Changing a nanobody against an OmpR/PhoB-type DNA-binding domain protein

The target is an OmpR/PhoB-type DNA-binding domain containing protein: MNSLEKLGLEVCAYTLLGSRTQAASLMALLNANGRIVGWETVAQAKAWKMETVTDVPQNAAKVRVCLLRESMADVGIGGLIQTHEGIGYSLPEPGRTSVIERLMEELS

The binder starts as this nanobody, numbered sequentially along its chain: QVKLEESGGGSVQTGGSLRLTCAASGRTSRSEVMGWFRQAPGKEREFVSGINWAGDYTGYADSVKGRFTISRDNAKNTVDLQMNSLKPEDTAIYYCAALNFVKEGGRNLMKLYWGQGTQVTVSS

Predicted structure:
Amino acid sequence: MNSLEKLGLEVCAYTLLGSRTQAASLMALLNANGRIVGWETVAQAKAWKMETVTDVPQNAAKVRVCLLRESMADVGIGGLIQTHEGIGYSLPEPGRTSVIERLMEELS
Amino acid sequence: QVKLEESGGGSVQTGGSLRLTCAASGRTSRSEVMGWFRQAPGKEREFVSGINWAGDYTGYADSVKGRFTISRDNAKNTVDLQMNSLKPEDTAIYYCAALNFVKEGGRNLMKLYWGQGTQVTVSS
């Protein structure tokens, strides 16, 4: 997926979830293509940017993911984020494809 | 089908400013995402900045952050890129881009549109 398409999906996520923080966290997981994203990266995810600096408490990521899971469930794409204790989070297939389809539906 | 026309390019000295404008015409939508890309000689086209329809979600490449500002005017169907503190490294063809979300045959699609580009040259 090219840079403009990633930008478009991030706008979809912002529109659907109503939160810059949640959109950024979801895009970090989507861009990892099913790989584990470290909890530091999730805790510091920012809009339009994937690089983050560490030094946040691990519970910040847990709170962000808890809220993200809740918002995703509210829009029919819940239960798809996997926890890897002490490491981070992933959004594997087929859930990743389901999320992308739901995001695109929001603005189509 | 959206037509994008860039304007405002030109030559300036290091430290100067330019304002690029992209005018969109044709079938536009409130789900539209617009942005600026640039391509320097011998390099790949790179993202510069982007903005959603509402104008409340913006982003910038690290190389331009703090120097460039993206904005839009929905009454005029334009998106502007204010470029300040220009450097020779900013020399490139700048392209406006638009991304529309459409449903065709029951499928959700992203459609991409590009302008023809405008040259920006920053001399030392």

All structures and binding outcomes here are computed predictions, not measurements.

What happens when the binder's Asp56, in CDR2, changes to Glu? The design comes out about level in the prediction, so the starting sequence remains the baseline. Either acid touches and hydrogen-bonds to the target's Tyr14, and a backbone hydrogen bond to target Arg20 persists. The extra methylene seems to add little.

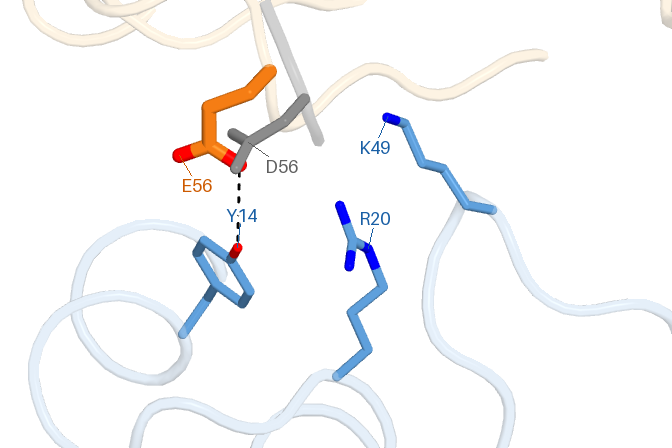
Asp56 to Glu, with the old side chain gray, the new one orange, and target Tyr14, Arg20 and Lys49 blue. Dashes in these pictures mark polar contacts in a single prediction; the text follows the consensus of the predictions, so the two can differ.

What about changing Ile51 to Pro, also in CDR2? This is a far poorer predicted binder, and the baseline stays. Ile51 has no steady contact with the target, yet with proline the nanobody cannot be placed reliably. Proline restricts the backbone and lacks an amide hydrogen, so it may disturb the structure supporting the loop.

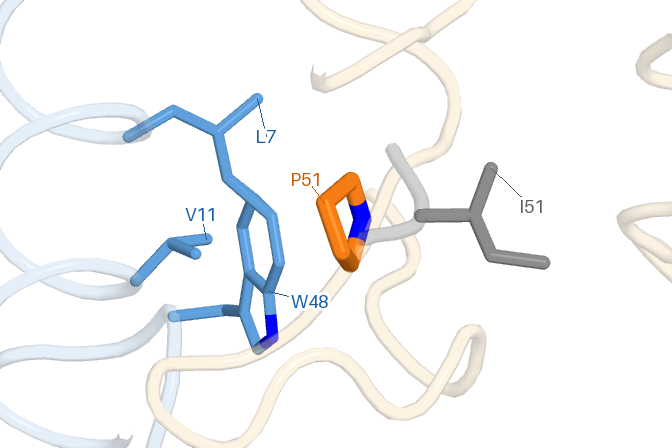
Ile51 to Pro, laid onto the baseline's pose, with target Leu7, Val11 and Trp48.

How does the binder fare with Ser31 to Arg in CDR1 and Gly59 to Leu in CDR2? It comes out behind in the prediction, and neither change is kept. Arg31 still touches target Leu107 but loses serine's hydrogen bond to that residue's backbone. Leu59 reaches target Ser3 and Leu7, where glycine only grazes target Trp48. Elsewhere, polar links to the target's Tyr14 and Glu105 disappear. These losses may outweigh the new packing, though neither change can be blamed alone.

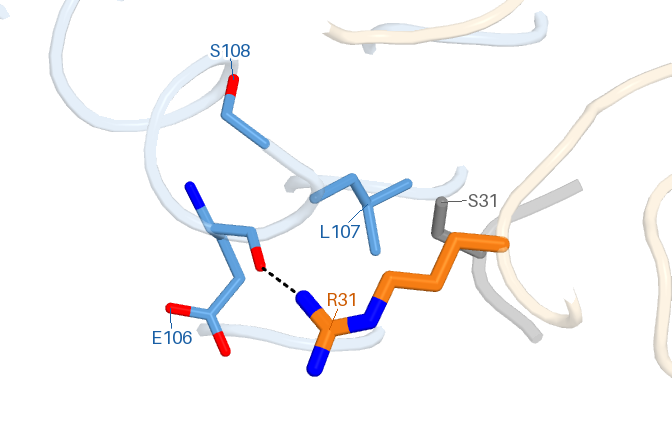
Ser31 to Arg, with target Glu106, Leu107 and Ser108.

What if Gly59 changes to Lys, on its own? The design is a better predicted binder and becomes the baseline. Where glycine offers almost nothing, lysine lies against the target's Leu7 and Glu10 and forms a salt bridge with the latter. Its charged tip plausibly suits this acidic spot on the helix in a way that leucine cannot.

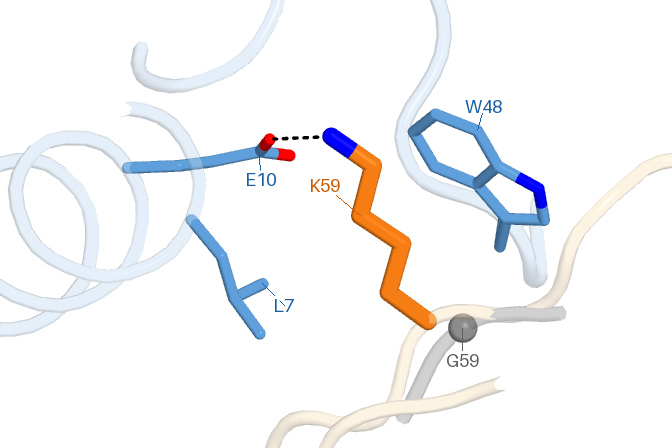
Gly59 to Lys, with target Leu7, Glu10 and Trp48.

Where do Tyr57 to Ile in CDR2 and Phe101 to Pro in CDR3 take the design? It comes out far behind in the prediction and is dropped. Tyr57 hydrogen-bonds to target Glu10 and rests against Glu10, Tyr14, Arg20 and Ala47, while isoleucine meets target Val11 and Trp48 instead. Phe101 spans the target's Gly8, Cys12, Met104, Leu107 and Ser108, of which proline keeps only Leu107. The whole binder shifts as well. Losing broad aromatic surfaces is a likely cause, but each change's share is unknown.

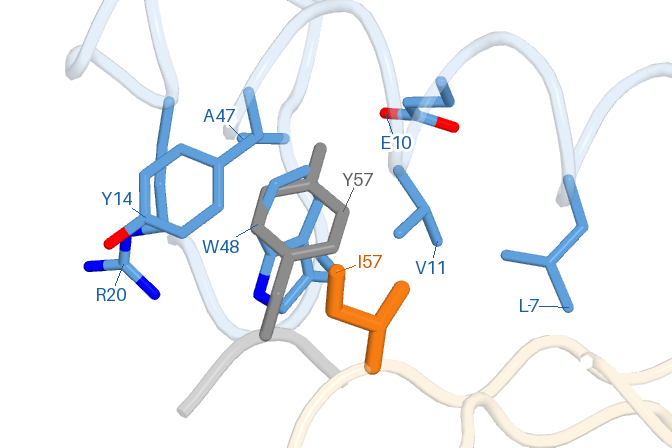
Tyr57 to Ile, with target residues including Glu10, Val11, Tyr14, Arg20 and Trp48.

What comes of Asn108 to Tyr together with Leu109 to Phe, both in CDR3? The pair comes out ahead in the prediction, and both join the baseline. Tyr108 touches the same target residues as asparagine, Met104, Glu105 and Ser108, but gives up the hydrogen bond to Ser108. Binder residue 109 only brushes Met104 in either form. A ring may cover this helical surface more fully, although the contacts do not establish which change helps.

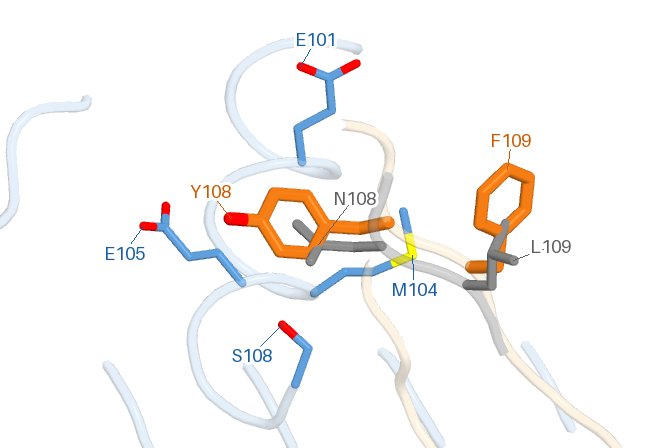
Asn108 to Tyr and Leu109 to Phe, with target Glu101, Met104, Glu105 and Ser108.

What does reversing a charge in CDR1, Glu32 to Arg, do? It gives a poorer predicted binder, so Glu32 stays. Both side chains lean on target Leu107, and arginine finds no salt bridge. The binder's Leu99 also loses touch with target Gly8, but the contacts offer little further explanation.

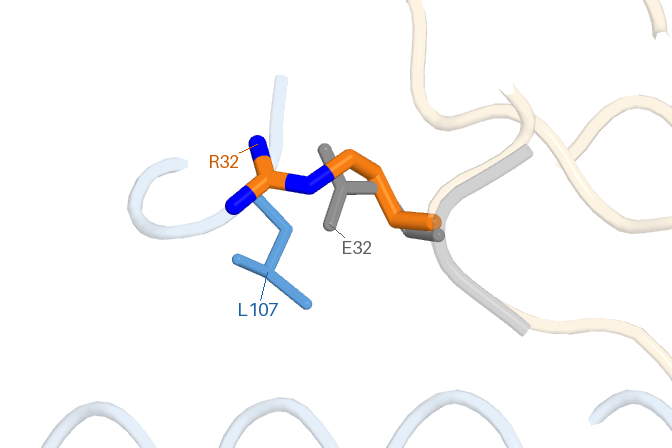
Glu32 to Arg, with target Leu107.

How about Tyr57 to Phe in CDR2 with Leu112 to Glu in CDR3? This design is a better predicted binder, and both changes carry forward. Phe57 loses the hydrogen bond to target Glu10 but still lies against Glu10, Tyr14 and Arg20, and now against Val11, suggesting that the ring matters more than the hydroxyl. Glu112 keeps leucine's contact with target Leu4 and adds a hydrogen bond to target Asn2, though it sits near the like charge of target Glu5. Together, the gains appear to outweigh any repulsion.

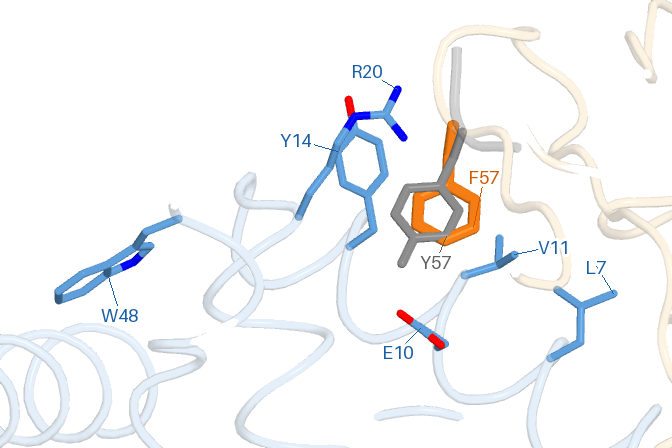
Tyr57 to Phe, with target residues including Glu10, Val11, Tyr14 and Arg20.

What follows from Phe57 to Ile and Lys59 to Gly in CDR2? The design falls far behind in the prediction, and the baseline holds. Isoleucine keeps target Tyr14 and picks up Trp48, but lets go of Glu10, Val11 and Arg20. Glycine removes the salt bridge to target Glu10, undoing an earlier gain. Neither position now holds that glutamate, which probably contributes to the drop.

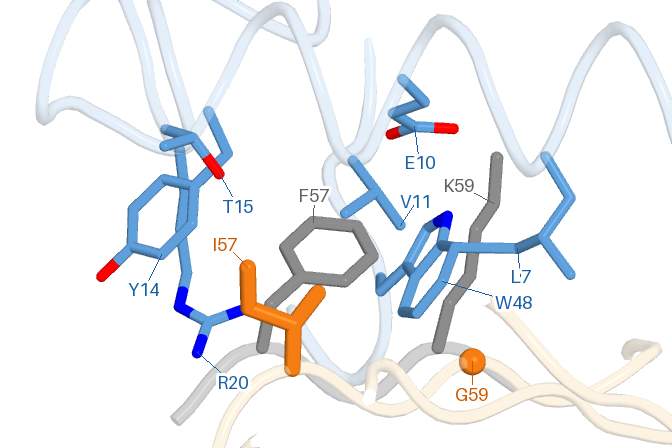
Phe57 to Ile and Lys59 to Gly, with target residues including Glu10, Val11, Tyr14, Arg20 and Trp48.

And what of Thr58 to Ser in CDR2 with Leu99 to Gly in CDR3? The result is a far poorer predicted binder, and it is set aside. Serine preserves threonine's backbone hydrogen bond to target Arg20. Leu99 sits against the target's Leu4 and Gly8, whereas glycine scarcely reaches Leu4, and the binder's Phe101 and Met110 rearrange their contacts. A gap in the packing and a looser loop could explain this, though serine may also play a part.

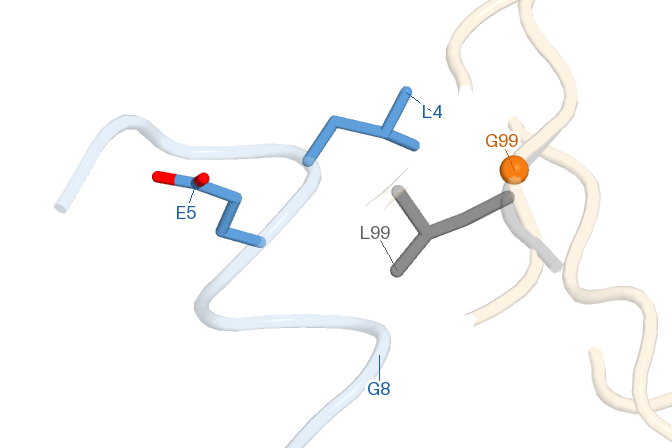
Leu99 to Gly, with target Leu4, Glu5 and Gly8.

What happens when CDR3 trades rings, with Phe101 to Trp and Tyr108 to Phe? In the prediction the design comes out far behind, so neither is adopted. Trp101 keeps the target's Gly8, Cys12, Met104 and Leu107, losing only Ser108, while Phe108 has the same partners as tyrosine. These contacts do not explain so large a drop. Tryptophan may fit awkwardly, or the tyrosine hydroxyl may matter.

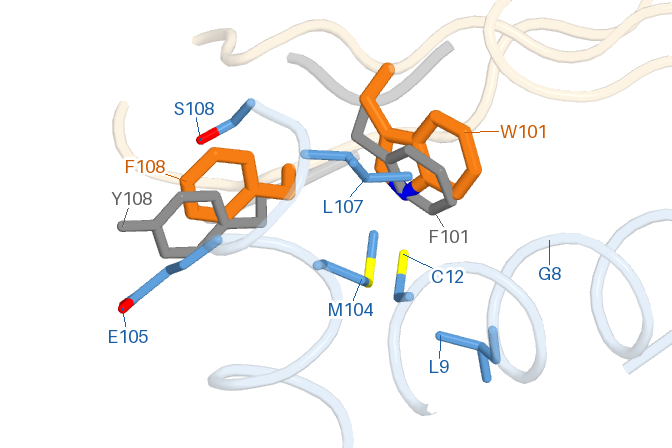
Phe101 to Trp and Tyr108 to Phe, with target residues including Gly8, Cys12, Met104, Glu105 and Ser108.

How do Asn52 to Glu and Thr58 to Ser, both in CDR2, turn out? They make a far poorer predicted binder, and the baseline is unchanged. Glu52 retains contact with target Val11 and gains a hydrogen bond to target Thr15. This time, however, Ser58 loses the backbone bond to target Arg20 and merely skims Trp48. A longer, charged residue beside a nonpolar valine may unsettle the loop, but Ser58 appears in this design and an earlier poor one, so it cannot be cleared.

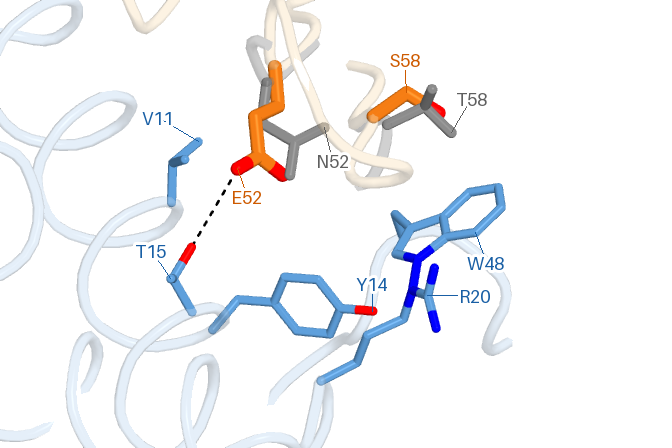
Asn52 to Glu and Thr58 to Ser, with target Val11, Tyr14, Thr15, Arg20 and Trp48.

What is the effect of Val102 to Ile in CDR3? The prediction puts it about even with the baseline, which keeps valine. Either residue makes only glancing contact with target Ser108, so the added carbon seems to have little to act on.

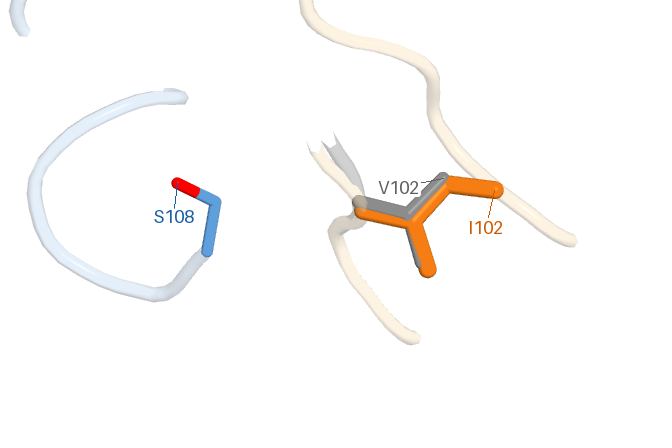
Val102 to Ile, with target Ser108.

What if the binder's Phe101 changes to Thr? The design comes out behind in the prediction, and phenylalanine stays. The ring reaches from target Gly8 and Cys12 across to Met104, Leu107 and Ser108, while threonine touches only Met104. A salt bridge appears between binder Arg107 and target Glu101, but apparently does not make up for the lost packing. Because this change stands alone, it is direct evidence that Phe101 contributes to predicted binding.

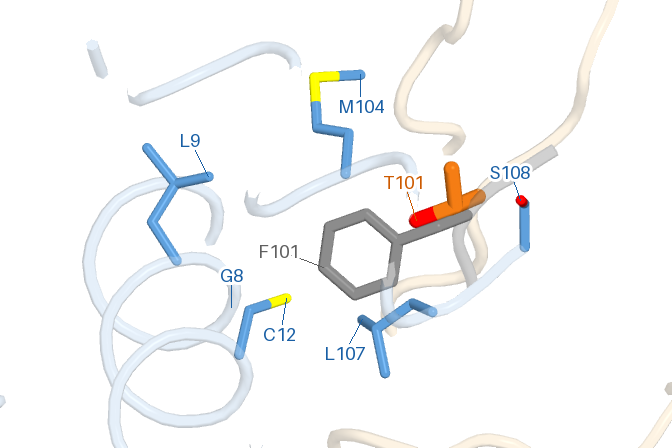
Phe101 to Thr, with target residues including Gly8, Cys12, Met104, Leu107 and Ser108.

How does Gly50 to Glu in CDR2 fare? It is a far poorer predicted binder and is not kept. Glutamate presses against target Leu7, which glycine hardly reaches, but brings a negative charge close to target Glu10. The binder's Val33 also loses the target's Leu7 and Gly8, and its Phe37 loses target Ser3. Repulsion and crowding are both plausible causes.

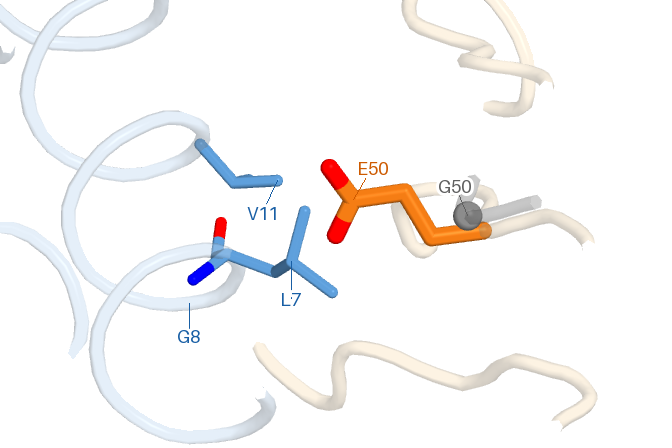
Gly50 to Glu, with target Leu7, Gly8 and Val11.

What do Phe57 to Ser in CDR2 and Tyr108 to Phe in CDR3 do together? They come out far behind in the prediction, leaving the baseline in place. No dependable bound arrangement emerges, so new contacts cannot be read. Serine is probably too small to replace the ring against target Glu10, Val11, Tyr14 and Arg20. Still, both designs containing Phe108 fare badly, so it may share responsibility.

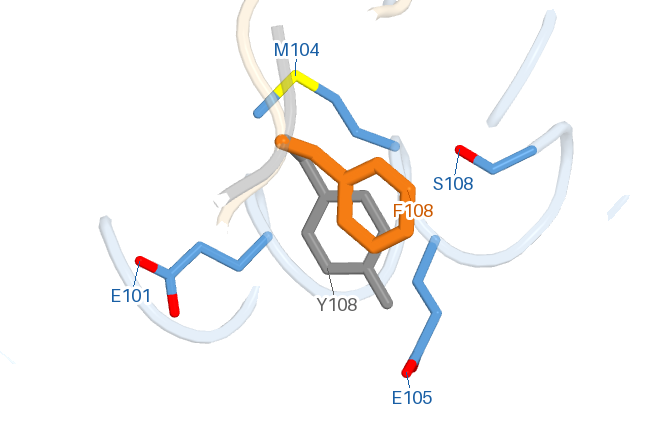
Tyr108 to Phe, with target Glu101, Met104, Glu105 and Ser108.

The best design overall carries Tyr57 to Phe, Gly59 to Lys, Asn108 to Tyr, Leu109 to Phe and Leu112 to Glu. It is a far better predicted binder than the start, and its interface is modelled with confidence.

Its sequence is: QVKLEESGGGSVQTGGSLRLTCAASGRTSRSEVMGWFRQAPGKEREFVSGINWAGDFTKYADSVKGRFTISRDNAKNTVDLQMNSLKPEDTAIYYCAALNFVKEGGRYFMKEYWGQGTQVTVSS

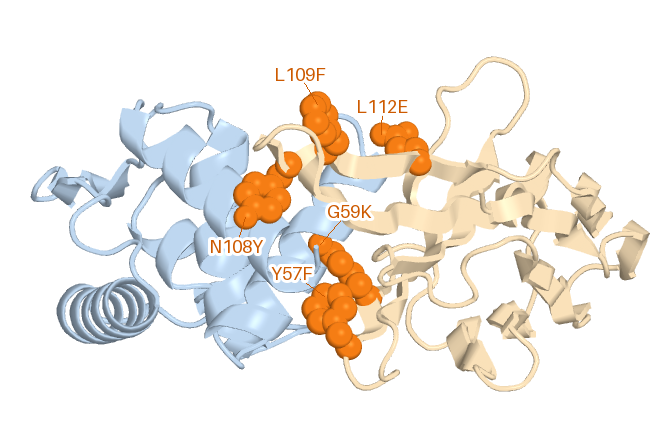
The whole final complex, with the target pale blue, the binder pale orange, and side chains that differ from the start as orange spheres.

So what does this target want from a binder? The predictions favor broad nonpolar cover of its helices, with a few well-placed polar groups. The clearest evidence supports a lysine at binder position 59, paired with target Glu10, and a phenylalanine at 101, bridging the target's Gly8 and Cys12 to its Met104 and Leu107. Paired changes suggest an aromatic ring at 57 against target Tyr14 and Arg20, leucine at 99 against target Leu4 and Gly8, and tyrosine at 108 along target Met104 and Glu105. The binder's Phe109 and Glu112 belong to favored pairs, but their separate worth is unknown.

The predictions disfavor proline at binder position 51, arginine at 32, and glutamate in place of the small Gly50 near target Glu10. Designs that shrink the side chains at 57, 99 or 101 all fall behind. So do those containing Arg31, Glu52, Ser58, Leu59, Trp101 or Phe108, though each of these is seen only alongside another change. Small extensions at 56 and 102 make little difference, and a new hydrogen bond or salt bridge is no guarantee of better predicted binding when existing contacts are lost with it.